A phenylalanine near the C-terminus of the target, a plasmid stabilization protein from Gammaproteobacteria, offers a binder an aromatic ring flanked by leucines. We approach this site with a nanobody, making each candidate from the best design so far, called the template. Every structure and verdict here comes from computed predictions of the interface, and none from a measurement of binding.

Target sequence: MSLSINILRGAEQDLNDLKKYLLREFSVGAWQNSYQLIKQGLAQISSFPESGSIPPELEHLGFSNYKQIIVGKNRIIYELNNAAIYVHIICDVRRDMPTLLNKRLFLS

Starting nanobody: DVQLQESGGGLVQAGGSLRLSCAASGSTSGIAVRGWWRQAPGKEREFVARITIGGSIKLADSVKGRFTISIDSAENTLALQMNRLKPEDTAVYYCFAYAGQTYWGQGTQVTVSS

Folding the sequences together gives this model.
């Protein structure tokens, strides 16, 4: 049984930024591979929303409803709320997560 | 840079009340989340409460109905009102502030005698 999945504007922009970066610095194939993995990850989240882990950067702040999975070199950070899924962030695993989380989740 | 200073800890009898304060100084305009953790002797640290800049509050189940978290905007001070205290609330209480990274106070001791 799958929950509805909502890709928030920030995550849509993340995908556009990732596409631009991979096409500029690597290849169409690199983008296509990353995008396919991201799509598979979104399907996994929709089917098994509880299977993600709490982002370490949020755990000590008292947030338990944000989860993440790793797909290739990217994190998908999502929120499970009222039996719906909201995807907040799709970014490279090396990204400065505390700053991005502060901006995306709390200061917007 | 954010500096945090806790105050208000002490010894209180079971059933009593204490109010903890955490004053923030330095570059405080970017603080998005504030809260409290505690650690009892020989135990792992335990989340107590947090409040976001937007006003969203979470309390640990063990303190719901007894503790209240708030921000005094006039003094840029985080408060934790602790009512109906129990011996199991005995711990060092640490405030934290998150502003792109997490800053911690040095802690204040709360001791609840039976």
């Amino acid at each position: 049984m799958s929950l509805s999945i909502n890709i928030l504007r920030g995550a849509e922009q993340d995908l556009n930024d990732l596409k631009k970066y991979l096409l500029r610095e690597f290849s169409v194939g690199a983008w296509q591979n990353s995008y396919q993995l991201i799509k598979q990850g979104l399907a996994q989240i929709s089917s098994f929303p509880e299977s993600g882990s709490i982002p370490p950067e949020l755990e000590h702040l008292g947030f338990s409803n944000y989860k993440q999975i790793i797909v290739g070199k990217n994190r998908i950070i999502y929120e499970l709320n009222n039996a719906a899924i909201y995807v907040h962030i799709i970014c490279d695993v090396r990204r400065d997560m505390p700053t991005l989380l502060n901006k995306r989740l709390f200061l917007s | 840079d954010v500096q945090l200073q806790e105050s208000g800890g002490g010894l209180v009898q079971a059933g009593g009340s204490l109010r903890l304060s955490c004053a923030a100084s330095g570059s405080t305009s970017g603080i998005a989340v504030r809260g409290w953790w505690r650690q009892a002797p020989g135990k792992e640290r335990e989340f107590v409460a947090r409040i976001t800049i937007g006003g969203s509050i979470k309390l640990a189940d063990s303190v719901k109905g007894r503790f209240t978290i708030s921000i005094d905007s006039a003094e840029n001070t985080l408060a934790l009102q602790m009512n109906r205290l129990k011996p199991e609330d005995t711990a060092v209480y640490y405030c934290f502030a998150y502003a792109g990274q997490t800053y911690w106070g040095q802690g204040t001791q709360v001791t609840v005698s039976s």

Numbering runs sequentially along each chain and follows no antibody scheme. The target's phenylalanine, F106, belongs to a helical surface with P98, N102 and L107, while a loop containing H60, L61, G62 and F63 forms the other half of the site. Initially, the binder's A32 meets the helix, its V33 and Y98 bridge helix and loop, and its W37, F47, R50, T52, F96 and T102 face the loop.

Candidate 1 combines V33I in CDR1 with F96V and Y98F in CDR3, and is predicted to be strongly deleterious. In the template, these positions together cover the target's L61, F63, P98, N102 and F106. Phenylalanine lacks the hydroxyl with which Y98 can hydrogen-bond to the backbone of target P98, but the candidate has no reliable pose in which to check this explanation.

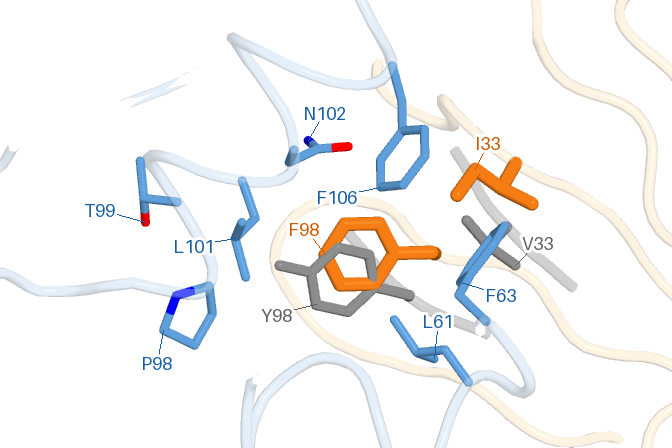
Y98F and V33I near target L61, F63, P98 and F106, with old side chains gray, new ones orange and target residues blue. Here and below, any dashes link polar atoms that lie close in one sampled model; the text follows the consensus of the predictions, so the two can differ.

Candidate 2 carries V33D, F96L and Y98F, a set also predicted to be strongly deleterious. No convincing complex emerges. Aspartate would bring a charge to the spot where valine touches the target's F63 and F106 rings, a plausible penalty that cannot be separated from the other substitutions.

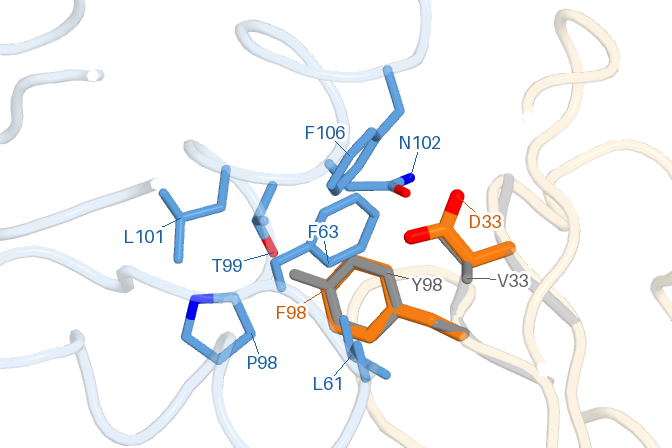
Y98F and V33D, overlaid on the template pose near target L61, F63 and F106.

Candidate 3 makes the single substitution Y98L, and the predicted effect is strongly deleterious. The tyrosine spans target L61, P98, N102 and F106, whereas the leucine variant cannot be placed with confidence. Hydrophobicity alone thus seems insufficient here: the ring's reach, its hydroxyl or both probably matter.

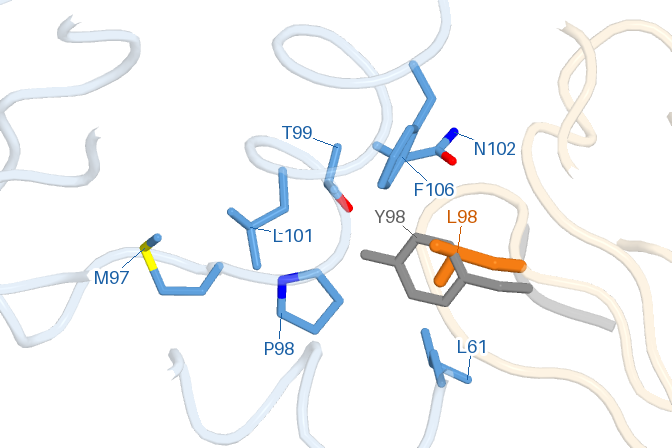
Y98L among target L61, P98, N102 and F106.

Candidate 4 alters each CDR, with A32Y, R50L and G100Q, and is predicted to be strongly deleterious. In the template, A32 touches target F106 and L107, R50 lies against target F63, and G100 grazes the helix. With no dependable new pose, the loss cannot be assigned among them.

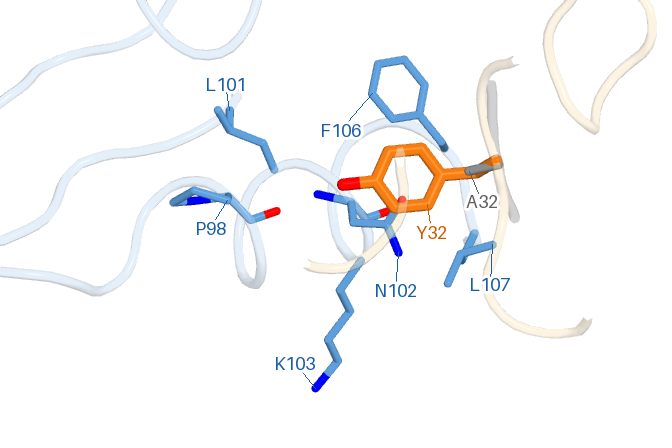
A32Y, overlaid on the template pose beside target N102, F106 and L107.

In candidate 5, V33L, Y98L and G100N are together predicted to be strongly deleterious. The binding geometry is again uncertain. Removing the tyrosine between target L61 and F106 is already costly alone, and the accompanying substitutions provide no rescue.

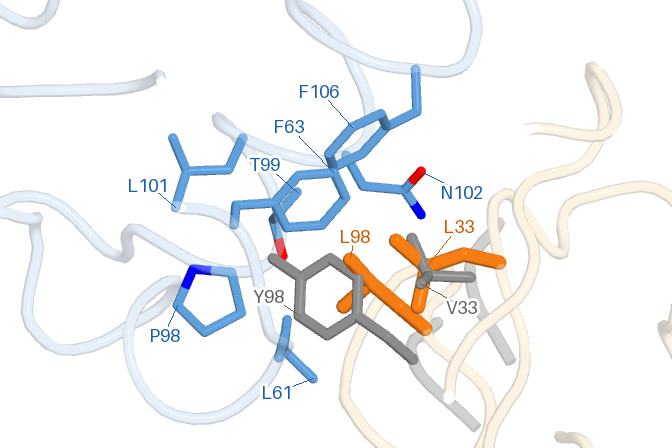
Y98L and V33L near target L61, F63, P98 and F106.

Candidate 6 brings together A32P, V33L and F96L, with a strongly deleterious predicted result. The original residues contact target F106, L107, F63 and L61. Proline could constrain CDR1, and the leucines change the shape of the packing surface, but no trustworthy pose supports either explanation.

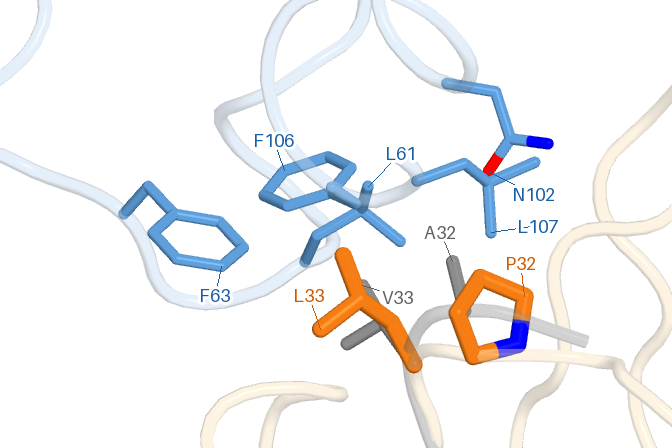
A32P and V33L, superimposed on the template pose near target F63, F106 and L107.

Candidate 7 contains R50W and K58Q in CDR2 and A99L in CDR3, and it too is predicted to be strongly deleterious. K58 only brushes target G62 and S64, as A99 does target N102. Suspicion therefore falls on the bulky tryptophan replacing R50 against target F63, although the candidate's contacts are unresolved.

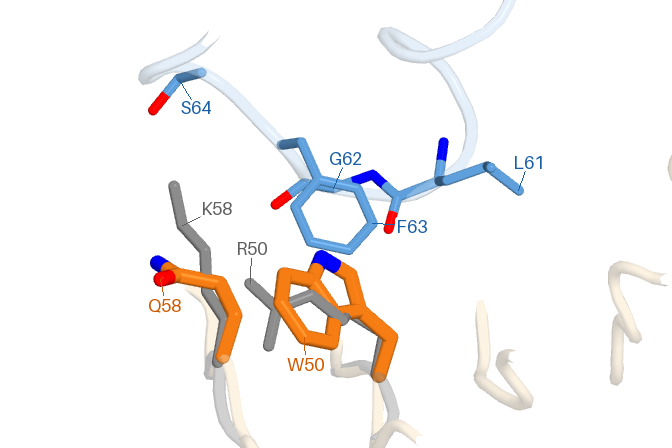
R50W and K58Q, overlaid on the template pose beside target G62, F63 and S64.

Candidate 8 carries A32Y alone and is predicted to be strongly beneficial. Tyrosine keeps alanine's contacts with target F106 and L107 and extends to N102, suggesting that its ring covers helical surface a methyl group cannot reach. Elsewhere, R50 gains a hydrogen bond to the backbone of target G62, and T52 both packs against target F106 and bonds to its backbone. In exchange, V33 leaves target F63, and Y98 loses its packing and hydrogen bond with target P98.

This candidate becomes the template. It also suggests that candidate 4 suffers from R50L, G100Q or their combination with the tyrosine: a useful substitution can hide in a poor set.

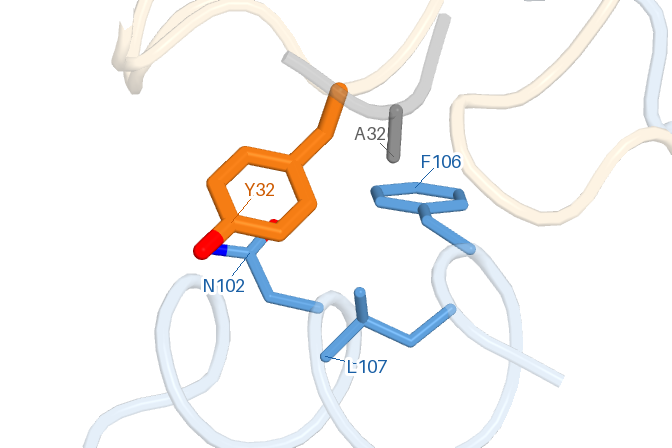
A32Y beside target N102, F106 and L107.

Candidate 9 applies Y32I, R50K and G54F, which are predicted to be strongly deleterious. It gives up the new ring on the helix and the arginine bonded to target G62. It also replaces a CDR2 glycine whose backbone bonds to that of target F106, perhaps in a conformation that suits phenylalanine poorly. Without a reliable pose, each remains a possible cause.

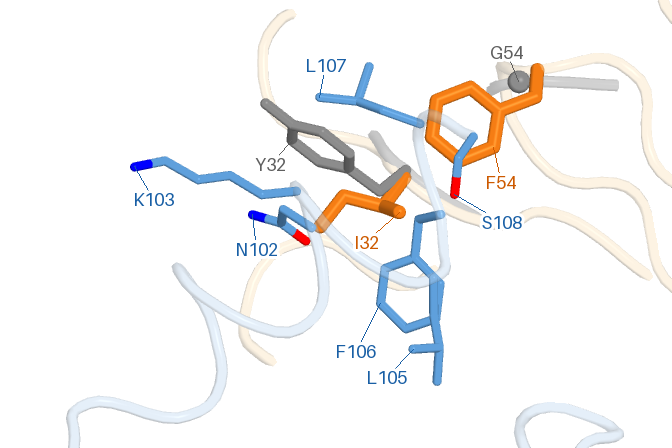
G54F and Y32I, superimposed on the template pose near target N102, F106 and L107.

For candidate 10, with R50I, G54S and F96L, the prediction is strongly deleterious. These positions engage both the target's L61–F63 loop segment and its F106 backbone, and no clear arrangement replaces those contacts. Isoleucine cannot supply arginine's side-chain hydrogen bond, which may contribute.

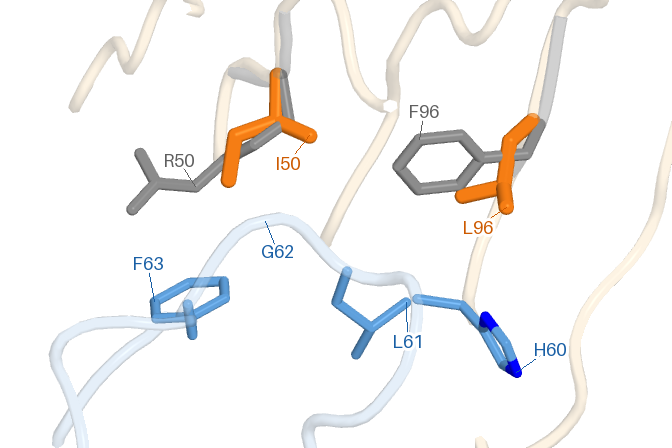
R50I and F96L, overlaid on the template pose along target H60, L61, G62 and F63.

Candidate 11 isolates one position with R50M and is predicted to be strongly deleterious. Methionine is long and flexible enough that it might lie against target F63, yet the complex is no longer modelled confidently. The likely missing feature is arginine's guanidinium group, which bonds to the backbone of target G62. This reading fits the earlier replacements at position 50, including lysine, which keeps the charge but not the geometry.

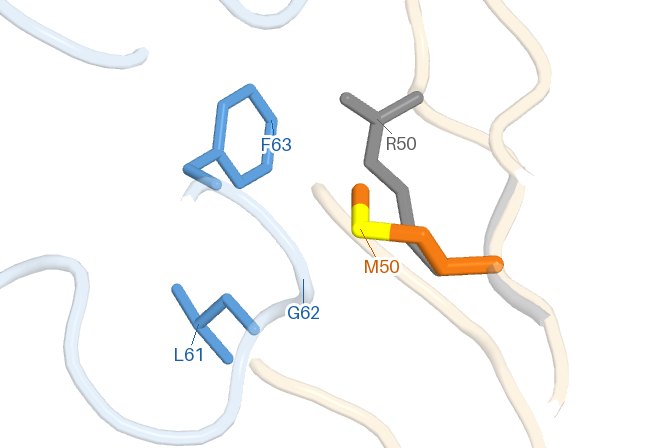
R50M, superimposed on the template pose beside target L61, G62 and F63.

Candidate 12 joins T52L and S56R in CDR2 to Y98W, and the combination is predicted to be beneficial. Leucine gives up threonine's hydrogen bond but touches target F63 as well as F106. Where serine has no stable contact, R56 reaches target S108 and bonds to the backbones of L105 and S108. The broader ring of W98 retains target L61 and F106 while adding P98 and N102.

Meanwhile, V33 gains packing on target L61 and R50 bonds to that residue's backbone, though G54 loses its bond to target F106. Wider coverage plausibly explains the gain, but no substitution can claim it alone. All three pass into the template.

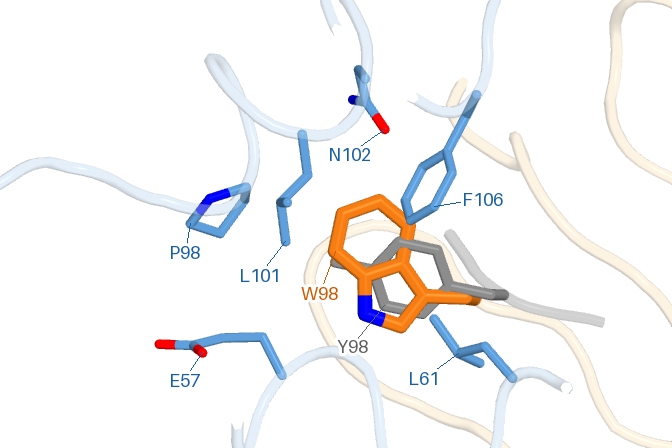
Y98W among target L61, P98, L101, N102 and F106.

Candidate 13 introduces Y32W, L52Q and F96M, and is predicted to be strongly deleterious. W32 and M96 keep their predecessors' partners, whereas Q52 trades packing on target F63 and F106 for a hydrogen bond to the L105 backbone. V33 and R50 lose their links to target L61, and W98 switches from packing to hydrogen bonding at target N102. The new polar contacts apparently fail to make up for these losses.

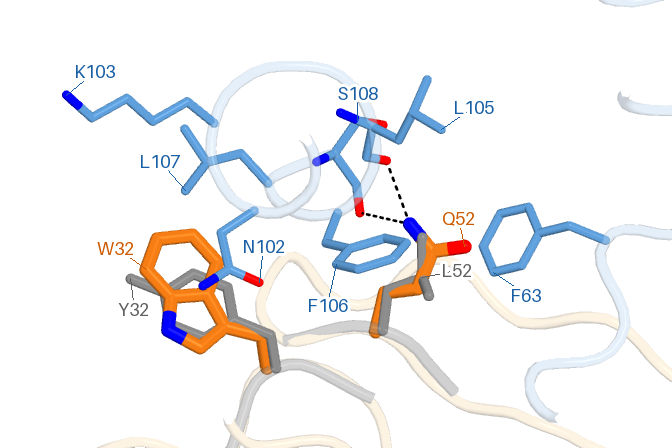
Y32W and L52Q near target F63, L105, F106 and L107.

Candidate 14, with V33L, R50V and K58S, is likewise predicted to be strongly deleterious. No credible pose results. Valine cannot reproduce R50's bonds to the backbones of target L61 and G62, consistent with the methionine result. Enlarging V33 against target L61 and F106 may add to the cost, while K58 has little contact to lose.

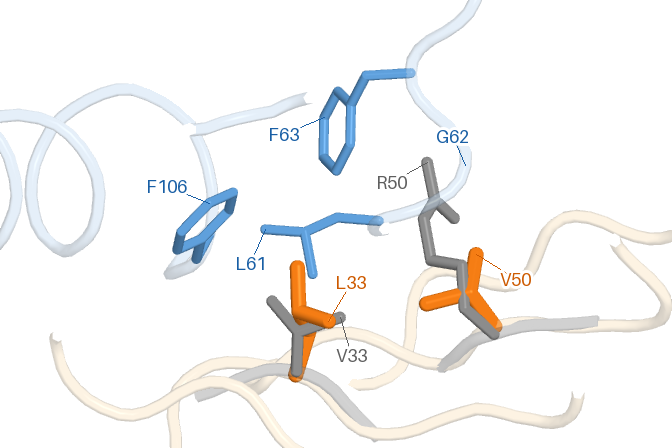
R50V and V33L, overlaid on the template pose near target L61, G62, F63 and F106.

In candidate 15, Y32V, I53E and W98F have a strongly deleterious predicted effect. V32 no longer reaches target N102, and F98 loses target P98 and N102. In CDR2, E53 still touches target L107, but sets a charge beside a nonpolar side chain. V33 also parts from target L61, and framework W104 from target H60. Thinner coverage of the site is a reasonable explanation.

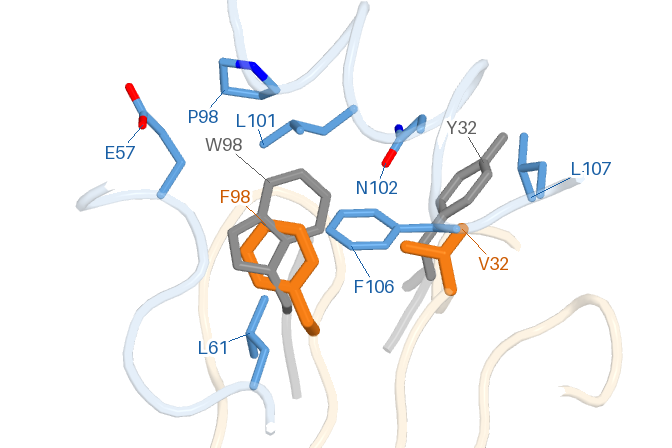
W98F and Y32V near target L61, P98, N102, F106 and L107.

Candidate 16 combines G54R, R56K and F96N, and is predicted to be beneficial. Where glycine scarcely meets the helix, R54 lies against target L107 and bonds to its backbone. K56 keeps contact with target S108 but loses arginine's hydrogen bonds, and N96 exchanges packing on target L61 for a bond to the H60 backbone. K58 now bonds to the backbone of target G62, and W98 bonds to target N102 instead of packing against it. The added polar contacts seem to outweigh the losses, and the substitutions are kept as a group.

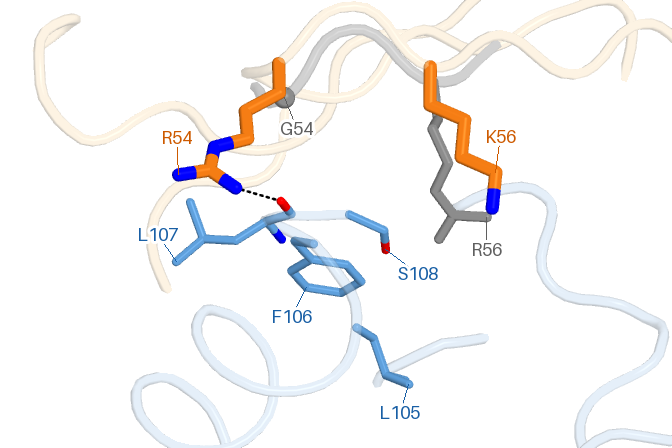
R56K and G54R beside target L105, F106, L107 and S108.

Candidate 16 is the best design overall. Relative to the start it carries A32Y, T52L, G54R, S56K, F96N and Y98W, which together are predicted to be strongly beneficial and give a confidently modelled interface.

Final nanobody: DVQLQESGGGLVQAGGSLRLSCAASGSTSGIYVRGWWRQAPGKEREFVARILIRGKIKLADSVKGRFTISIDSAENTLALQMNRLKPEDTAVYYCNAWAGQTYWGQGTQVTVSS

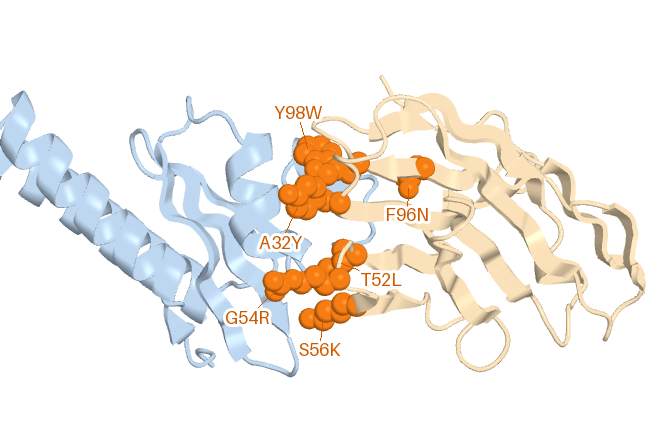
The whole final complex, with the target pale blue, the binder pale orange and side chains that differ from the start as orange spheres.

The predictions favor a binder that surrounds target F106 with aromatic and aliphatic side chains. Tyrosine at binder position 32, the only gain shown in isolation, covers the helix, and a large aromatic at 98 bridges to target L61. Valine at 33 and leucine at 52 complete this nonpolar patch, while framework W37, F47 and W104 support the loop at target H60 and G62.

Around the patch, the predictions favor side chains that hydrogen-bond to the target's backbone. Arginine at binder position 50 has the strongest support, with R54, K58 and N96 forming such bonds in the final model. They disfavor replacing R50 or shrinking the aromatic at 98. On the weaker evidence of combined substitutions, they also disfavor replacing V33 or Y32, or putting glutamine at 52, where leucine meets the target's phenylalanines.